# Shaping an antibody interface with an EthD domain-containing protein

The starting design is an antibody Fv that sits across a mostly helical face of its target, an EthD domain-containing protein from Chloroflexota. All structures and binding outcomes here come from computation, not from measurement.

Target sequence: MIKLVALFTHPPDREAFERHYTGTHMPLVRKMPDLKRVEVARVTGAPRGESPYYLVCEMYWENAEAMNASLASAEGRAVGRDARDFASDLLTMHIAEVENAGSAA

Starting design: VH: QVQLQESGPGLVAPSQSLSITCTVSGFSLTDYTVNWVRQPPGKGLEWLGMIRKKDKINYNSALKSRLSISKDNSKSQVFLKMNSLHTDDTARYYCARDDDFYFAYWGQGTTLTVSS VL: DIVLTQSPASLSASVGETVTITCRASGNVIPLYAWYQQKQGKSPQLLVYSATLLADGVPSRFSGSGSGTQYSLKINSLQPEDFGSYYCQHHFLTGSTFGGGTKLEIK

Folding the sequences together gives this model.
């Protein structure tokens, strides 16, 4: 299983970010083909100091081929366009292979 | 009909500054990102930077210290400025409309020659 | 920062032949690759976007493919109008890179 991890730093206008994220961005994300799971988490703290991140979105596909086809689709490009338009200064993204770290998962 | 047209000075001396204007029609600069690309004679394409529809700008990191991109939405114009010109800056300069991460519409380009 | 290595740098072929041009990325990025054709003295024209999709009006003898770090443009049954230069591009979020180009010449 493979995932795309989107990390957003603290937006300068939190209320505007949340209106757009929930009203526009996530509806576009949910249209991406072959998504197996989407997890959205708002950061509440860090073990020491303050977290630089406000929100983490993790998107899961069965494999890299499925993820690549999904991101290249019209729906995937619409998500990328929206992300560039409202949050590119806040956003980093990472592609990672999901591994079992133990039997609890 | 979507069109982009570049205009510039044609010939400039070394160490001087360049200003090139991209005039667009058939779309609004509030709806689309515009990119700048150059091509030295007989060489490949080089991305210079872009101005996004909310006026945020990204530059080619190798050229960032010498570049400035701006726009005037009401005049449908995007501006490229480059300081401290070298003869290596001799190229054809293009603007292109960004359609969801690809460039379907290009200007015809304008040639800049940097020569004494 | 990614680098696109395009090969071959030049290629001679005859009308009716099939050719393949490749683009290798220095890192595994999302597949927002484009291919452009540029005829001498003209602006680039979009051929392929999203690695595999033909732009409007592009003949079906052109096809894009690839995955991971390797992408290709294939031209079946070359026509006289296909000779010129070809560029791959990756463009996403805040940055863009072009390949070095491939000059396709008539033999």
């Amino acid at each position: 299983m493979i995932k795309l991890v989107a990390l957003f730093t603290h937006p300068p206008d939190r209320e505007a970010f949340e209106r757009h994220y929930t009203g526009t961005h996530m509806p576009l994300v949910r249209k991406m083909p072959d998504l197996k799971r989407v997890e959205v988490a708002r950061v509440t703290g860090a073990p020491r100091g303050e977290s630089p991140y406000y929100l983490v979105c993790e998107m899961y596909w069965e494999n890299a081929e499925a993820m690549n086809a999904s991101l290249a689709s019209a729906e995937g490009r619409a998500v990328g366009r929206d992300a560039r338009d409202f949050a590119s200064d806040l956003l980093t993204m990472h592609i990672a292979e999901v591994e079992n770290a133990g039997s609890a998962a | 009909q979507v069109q982009l047209q570049e205009s510039g000075p044609g010939l400039v001396a070394p160490s001087q500054s360049l200003s090139i204007t991209c005039t667009v029609s058939g779309f609004s600069l509030t709806d689309y990102t515009v990119n700048w690309v150059r091509q030295p004679p007989g060489k490949g394409l080089e991305w210079l930077g872009m101005i996004r529809k909310k006026d945020k700008i990204n530059y080619n990191s190798a050229l960032k210290s010498r570049l400035s991109i701006s726009k005037d939405n009401s005049k449908s114009q995007v501006f490229l400025k480059m300081n401290s010109l070298h003869t290596d800056d001799t190229a054809r300069y293009y603007c292109a409309r960004d359609d969801d991460f690809y460039f379907a519409y290009w200007g015809q380009g304008t040639t800049l020659t940097v020569s004494s | 920062d990614i680098v696109l290595t395009q090969s071959p740098a030049s290629l001679s072929a005859s009308v009716g032949e099939t050719v393949t041009i490749t683009c290798r990325a220095s890192g595994n990025v999302i597949p927002l690759y484009a291919w452009y054709q540029q005829k001498q003295g003209k602006s680039p024209q979009l051929l392929v976007y999203s690695a595999t999709l033909l732009a409007d009006g592009v003949p079906s003898r052109f096809s894009g493919s690839g995955s991971g770090t390797q992408y290709s443009l294939k031209i079946n049954s070359l026509q006289p109008e296909d000779f010129g230069s070809y560029y791959c591009q990756h463009h996403f979020l805040t940055g863009s890179t072009f390949g070095g180009g491939t000059k396709l010449e008539i033999k």

Numbering runs sequentially along each chain, not by an antibody scheme. The heavy chain supplies most of the charge pairing: heavy D98 and D100 form salt bridges with target R84 and R81, heavy K53 with target D85, and heavy R52 and K56 with target D89. Heavy F101 lies against target G80, R81 and R84. The light chain covers target N68, L71, A72 and R77, and reaches M93 on a strand.

Each variant is built on the current lead and compared with it. Its mutations are carried forward only if it becomes the new lead.

## 1. Heavy F101L + light Y49D

What happens with a leucine in CDR-H3 and an acid in the light framework?

Prediction: Binding is greatly reduced. Light D49 forms a salt bridge with target R77, but heavy L101 keeps only target R84, losing G80 and R81. Light I30 and L32 also lose their packing, and the new charge pair apparently cannot compensate.

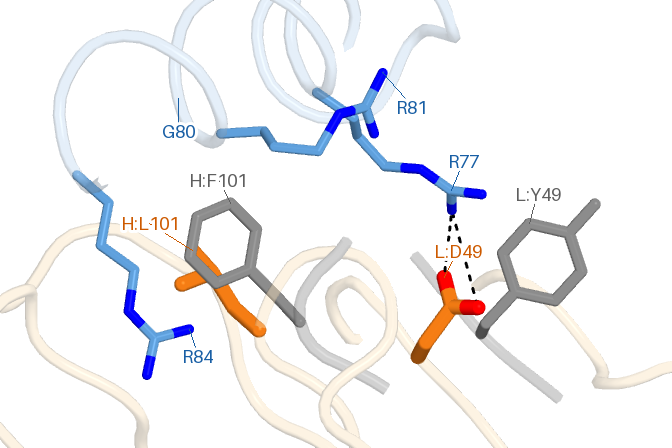
Heavy F101L + light Y49D near target R77, G80, R81 and R84, with old side chains gray, new ones orange and target residues blue. Dashes in these pictures mark polar contacts in a single prediction; the description keeps to bonds found in a majority of the models.

## 2. Heavy F101W + light I30L

How do a larger CDR-H3 ring and a differently branched CDR-L1 side chain fare?

Prediction: The effect is negative. Light L30 adds target L4 and I95 to its contact with L71. However, heavy W101 loses target R81, and light L32 and Y49 leave target R77, suggesting that the fit along the helix suffers.

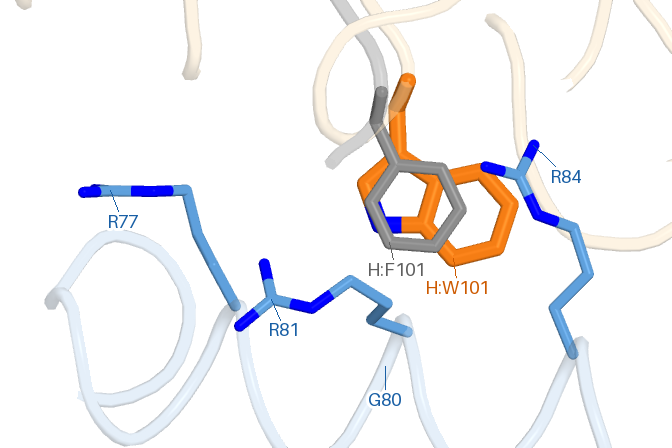
Heavy F101W beside target R77, G80, R81 and R84.

## 3. Heavy D98E + light L32R

What about a longer acid in CDR-H3 and an arginine in CDR-L1?

Prediction: Binding is improved, and this variant becomes the current lead. Heavy E98 keeps the salt bridge to target R84. Light R32 gives up the leucine's contact with target R77 and only grazes G80 and M93, while heavy D100 gains a salt bridge to that R77. This pairing may outweigh the lost bridge between heavy R52 and target D89, though neither mutation can be credited alone.

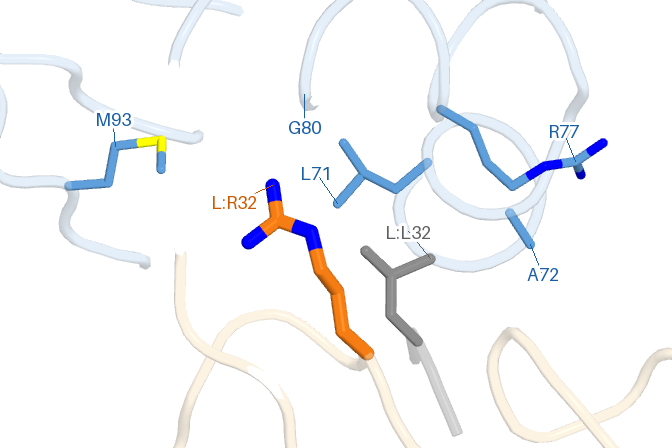
Light L32R with target L71, A72, R77, G80 and M93.

## 4. Light P31M + L53H

What follows from methionine in CDR-L1 and histidine in CDR-L2?

Prediction: Binding drops sharply. Light M31 still meets target N68, but light H53 loses the leucine's contact with target A72, and light I30 leaves target L4. The rigid proline may have been holding its loop in shape.

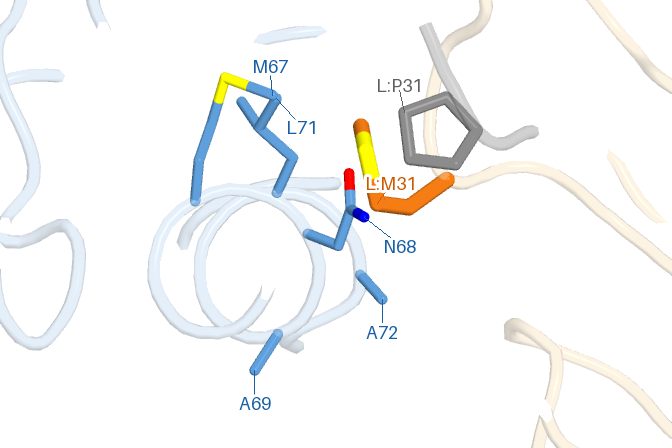
Light P31M near target N68, L71 and A72.

## 5. Light I30L + L53H

And if that histidine comes with a leucine in CDR-L1?

Prediction: Binding is reduced. Light L30 adds target I95 to L4 and M93, while light H53 only brushes target A72. Several contacts form elsewhere, so the contacts do not readily explain the decline.

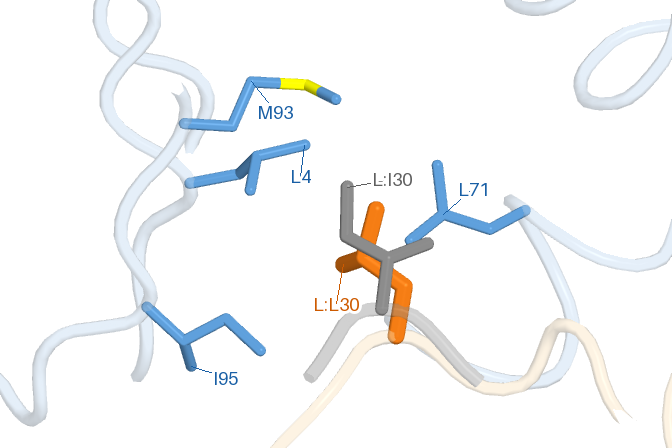
Light I30L among target L4, L71, M93 and I95.

## 6. Light T52Y + L53H

What if the histidine has a tyrosine next door in CDR-L2?

Prediction: The effect is positive, making this the current lead. Light T52 had no lasting contact, whereas Y52 lies against target N68 and A72. Light H53 now packs against target A72 and hydrogen-bonds to its backbone, and light R32 bonds to the backbone of target L71 and G76. Since L53H also appears in two weaker variants, the tyrosine probably helps seat this region, its ring covering the helix around the small alanine.

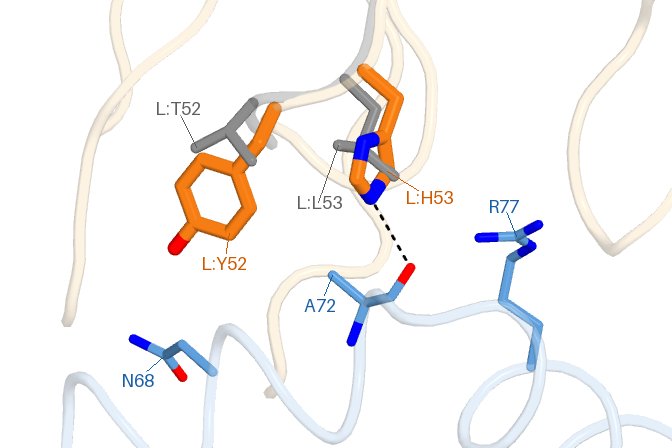
Light T52Y + L53H with target N68, A72 and R77.

## 7. Light P31M + F92D

How does methionine in CDR-L1 combine with an acid in CDR-L3?

Prediction: The effect is strongly negative. Light M31 trades target L71 for A72, and light R32 loses both backbone bonds. Light D92 abandons the ring's contacts with target G80 and M93 and scarcely reaches R84. A charge probably suits that nonpolar patch poorly.

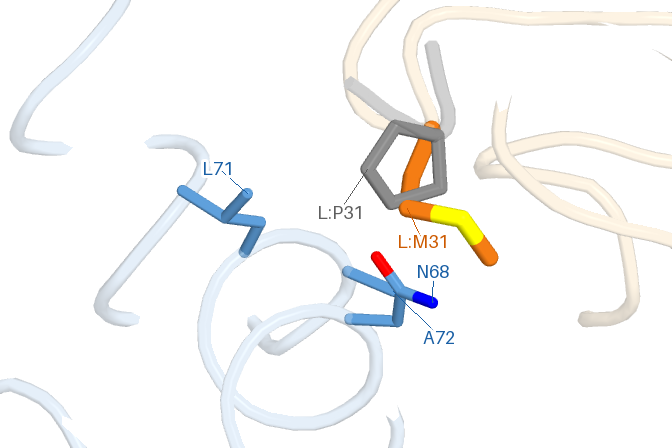
Light P31M beside target N68, L71 and A72.

## 8. Heavy F101L + light I30L

What do leucines in both CDR-H3 and CDR-L1 do?

Prediction: Binding is essentially unchanged, and the current lead stays. Heavy L101 keeps target R81 but loses G80 and R84, while light L30 exchanges target L71 for L4. The ring at heavy 101 therefore seems dispensable in some combinations.

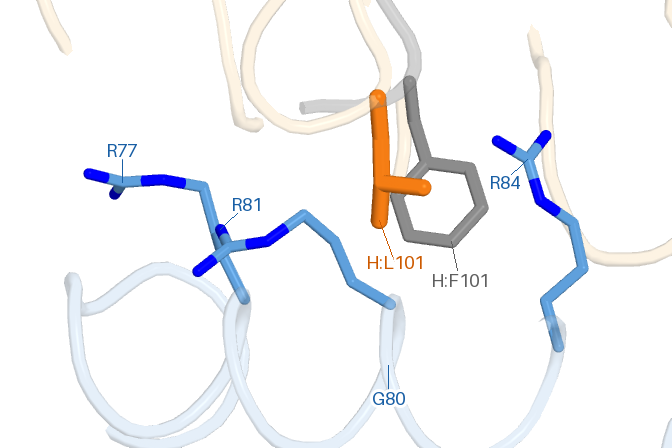
Heavy F101L near target R77, G80, R81 and R84.

## 9. Heavy M50W + light H53W

What about tryptophans in CDR-H2 and CDR-L2?

Prediction: Binding is reduced. Heavy W50 leans on target R84, which methionine hardly reached, but light L93 loses its backbone bond to that arginine. Light W53 retains the hydrogen bond to target A72 without the packing. The bulkier rings may disturb the existing fit.

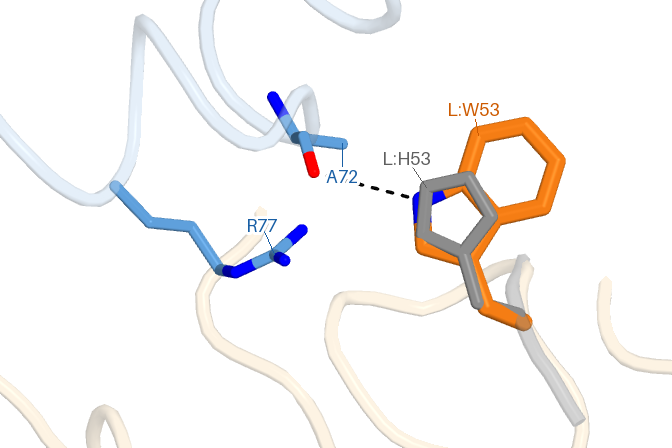
Light H53W with target A72 and R77.

## 10. Heavy F101L + light H91V

How do smaller aliphatic residues in both CDR3 loops fare?

Prediction: The effect is negative. Heavy L101 loses target R81, and heavy D100 no longer packs against target R77 or R81, which may be the cost. Light V91, like the histidine, only skims target R84.

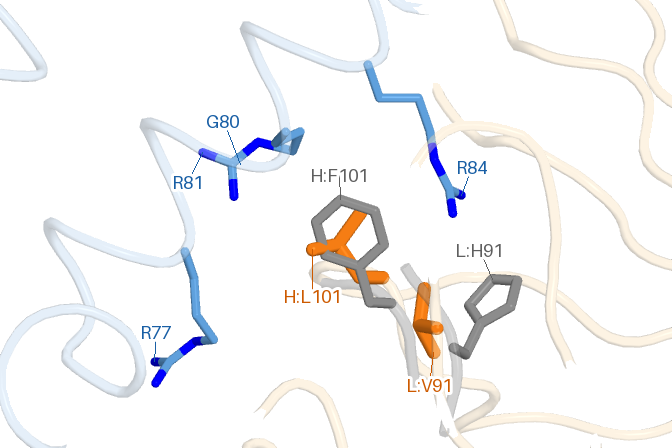
Heavy F101L + light H91V near target R77, G80, R81 and R84.

## 11. Heavy Y102E + light T94L

What comes of an acid in CDR-H3 and a leucine in CDR-L3?

Prediction: There is no clear change in binding, so the current lead remains. Heavy E102 loses the tyrosine's faint contact with target R77 and forms no salt bridge. Light L94 sits more closely against target S88. Both positions seem peripheral.

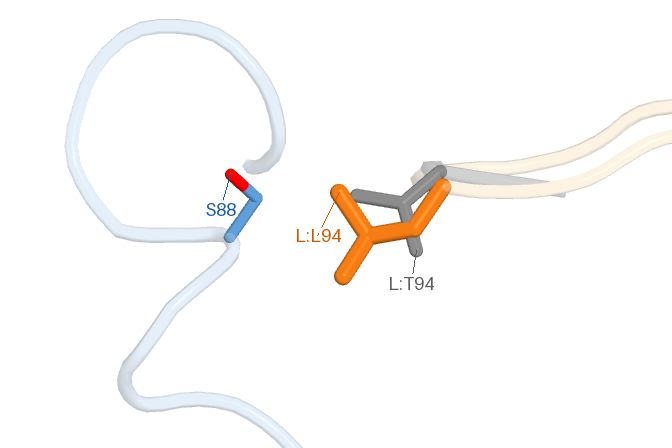
Light T94L beside target S88.

## 12. Heavy F101Y + light Y52F

What if CDR-H3 gains a hydroxyl and CDR-L2 loses one?

Prediction: Binding is reduced. Light F52 preserves the contacts with target N68 and A72. Heavy Y101 bonds to the backbone of target G80 but loses R81, and heavy R52 loses its bond to the backbone of target R84. The new hydrogen bond may come at its neighbours' expense.

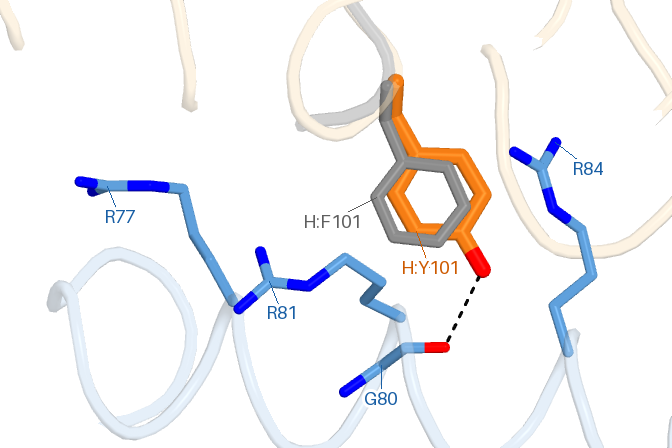
Heavy F101Y with target R77, G80, R81 and R84.

## 13. Light Y49A + S50T

How does the design respond to a framework alanine and a threonine in CDR-L2?

Prediction: The effect is negative. Light A49 loses a marginal contact with target R77, which light T50 picks up alongside A72. Yet light Y52 leaves target N68 and light H53 loses its bond to target A72, suggesting that the loop shifts.

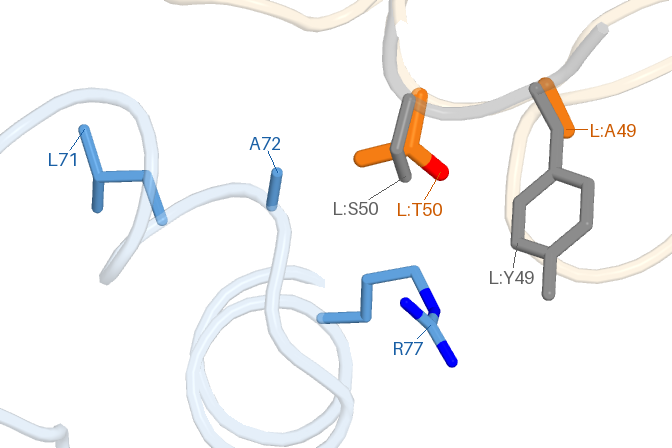
Light Y49A + S50T near target L71, A72 and R77.

## 14. Light N28Q + T94D

What about a longer amide in CDR-L1 and an acid in CDR-L3?

Prediction: Binding is reduced. Light Q28 reaches target I95 more fully, while light D94 loses the threonine's slight contact with target S88. Light R32 loses both backbone bonds, and the acid may also be unwelcome near target D89.

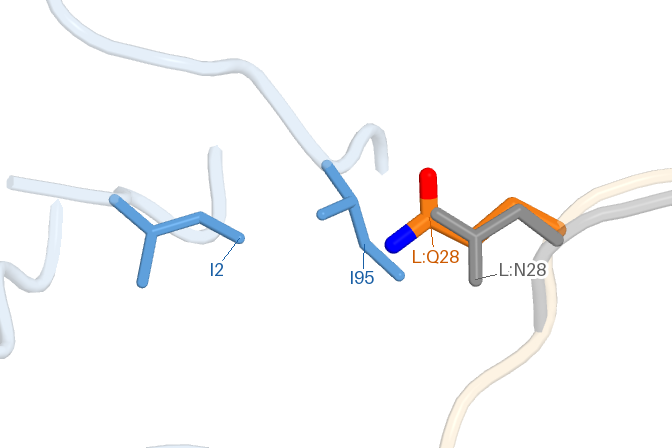
Light N28Q with target I2 and I95.

## 15. Heavy R52T + light I30V

What do shorter side chains in CDR-H2 and CDR-L1 bring?

Prediction: The effect is negative. Heavy R52 lay along target R84, bonding to its backbone and to S88; threonine does none of this. Light V30 keeps target L71 but loses I95, and light R32 loses its contacts. Reach seems to matter more here than relief from like-charge repulsion.

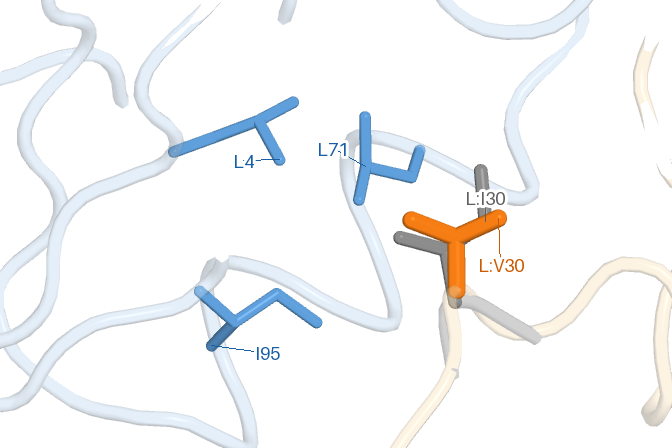
Light I30V near target L4, L71 and I95.

## 16. Heavy E98W + light R32Y

What happens when aromatics replace charges in CDR-H3 and CDR-L1?

Prediction: Binding is reduced. Light Y32 preserves the backbone bonds to target L71 and G76. Heavy W98 touches target R84 but cannot form the salt bridge, and light F92 leaves target G80 and M93. Either loss could contribute.

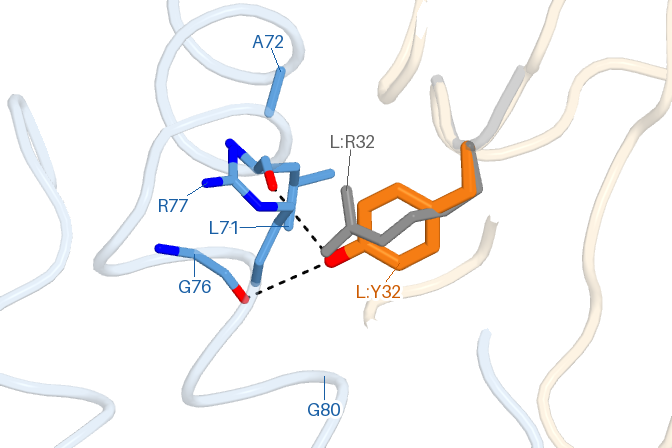
Light R32Y with target L71, A72, G76, R77 and G80.

## 17. Heavy E98V + light P31H

How do valine in CDR-H3 and histidine in CDR-L1 fare?

Prediction: Binding is greatly reduced. The complex cannot be placed reliably, so its contacts are unknown. The variant removes both the acid paired with target R84 and the proline against target N68 and L71, and either could be responsible.

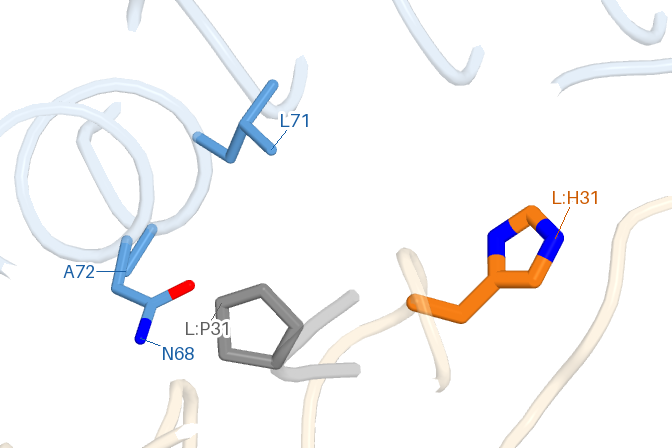
Light P31H, with the variant laid onto the earlier design's pose, near target N68, L71 and A72.

## 18. Heavy R52N + light S50Q

What follows from amides in CDR-H2 and CDR-L2?

Prediction: The effect is strongly negative. Heavy N52 bonds to the backbone of target R84 and D85, but loses the arginine's packing and its bond to target S88. Light Q50 moves from target A72 to R77, and heavy D100 loses packing against target R77 and R81. The glutamine may crowd that area.

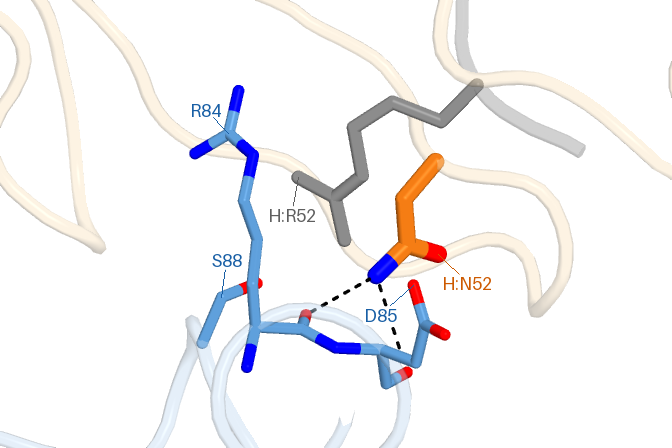
Heavy R52N beside target R84, D85 and S88.

## What this target wants from a binder

The best design is variant 6, carrying heavy D98E and light L32R + T52Y + L53H. Its predicted binding is greatly improved over the start, and its interface is modelled with confidence.

Final design: VH: QVQLQESGPGLVAPSQSLSITCTVSGFSLTDYTVNWVRQPPGKGLEWLGMIRKKDKINYNSALKSRLSISKDNSKSQVFLKMNSLHTDDTARYYCAREDDFYFAYWGQGTTLTVSS VL: DIVLTQSPASLSASVGETVTITCRASGNVIPRYAWYQQKQGKSPQLLVYSAYHLADGVPSRFSGSGSGTQYSLKINSLQPEDFGSYYCQHHFLTGSTFGGGTKLEIK

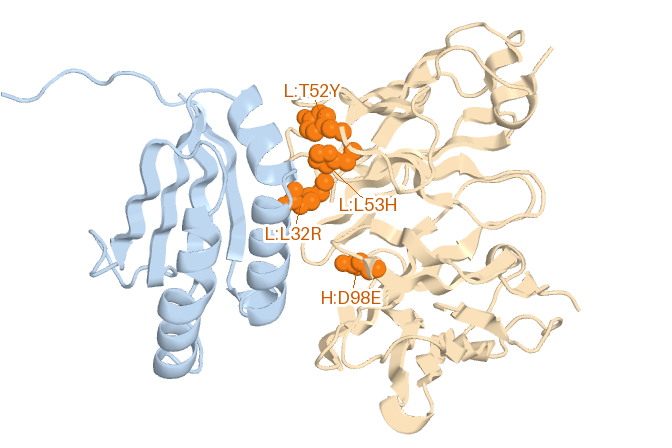
The whole final complex, with the target pale blue, the binder pale orange and side chains that differ from the start as orange spheres.

The predictions favor acids facing the target's arginines: heavy E98 for R84 and heavy D100 for R77 and R81. Heavy K53 pairs with target D85, and the long heavy R52 reaches target R84 and S88. Phenylalanine at heavy 101 covers target G80, R81 and R84 together, although leucine is tolerated in one combination.

On the light chain, they favor nonpolar I30 and rigid P31 at target L71, hydrogen-bonding R32 at the helix backbone, and aromatic F92 over target G80 and M93. Around target A72, they favor a small light S50 with the rings of light Y52 and H53.

Variants that replace light P31, remove the acid at heavy 98, shorten heavy R52, enlarge light S50 or put an acid at light 92 all have reduced predicted binding. Because mutations come in pairs, these warnings are inferences. Throughout, a new contact seems worth little if it displaces those already in place.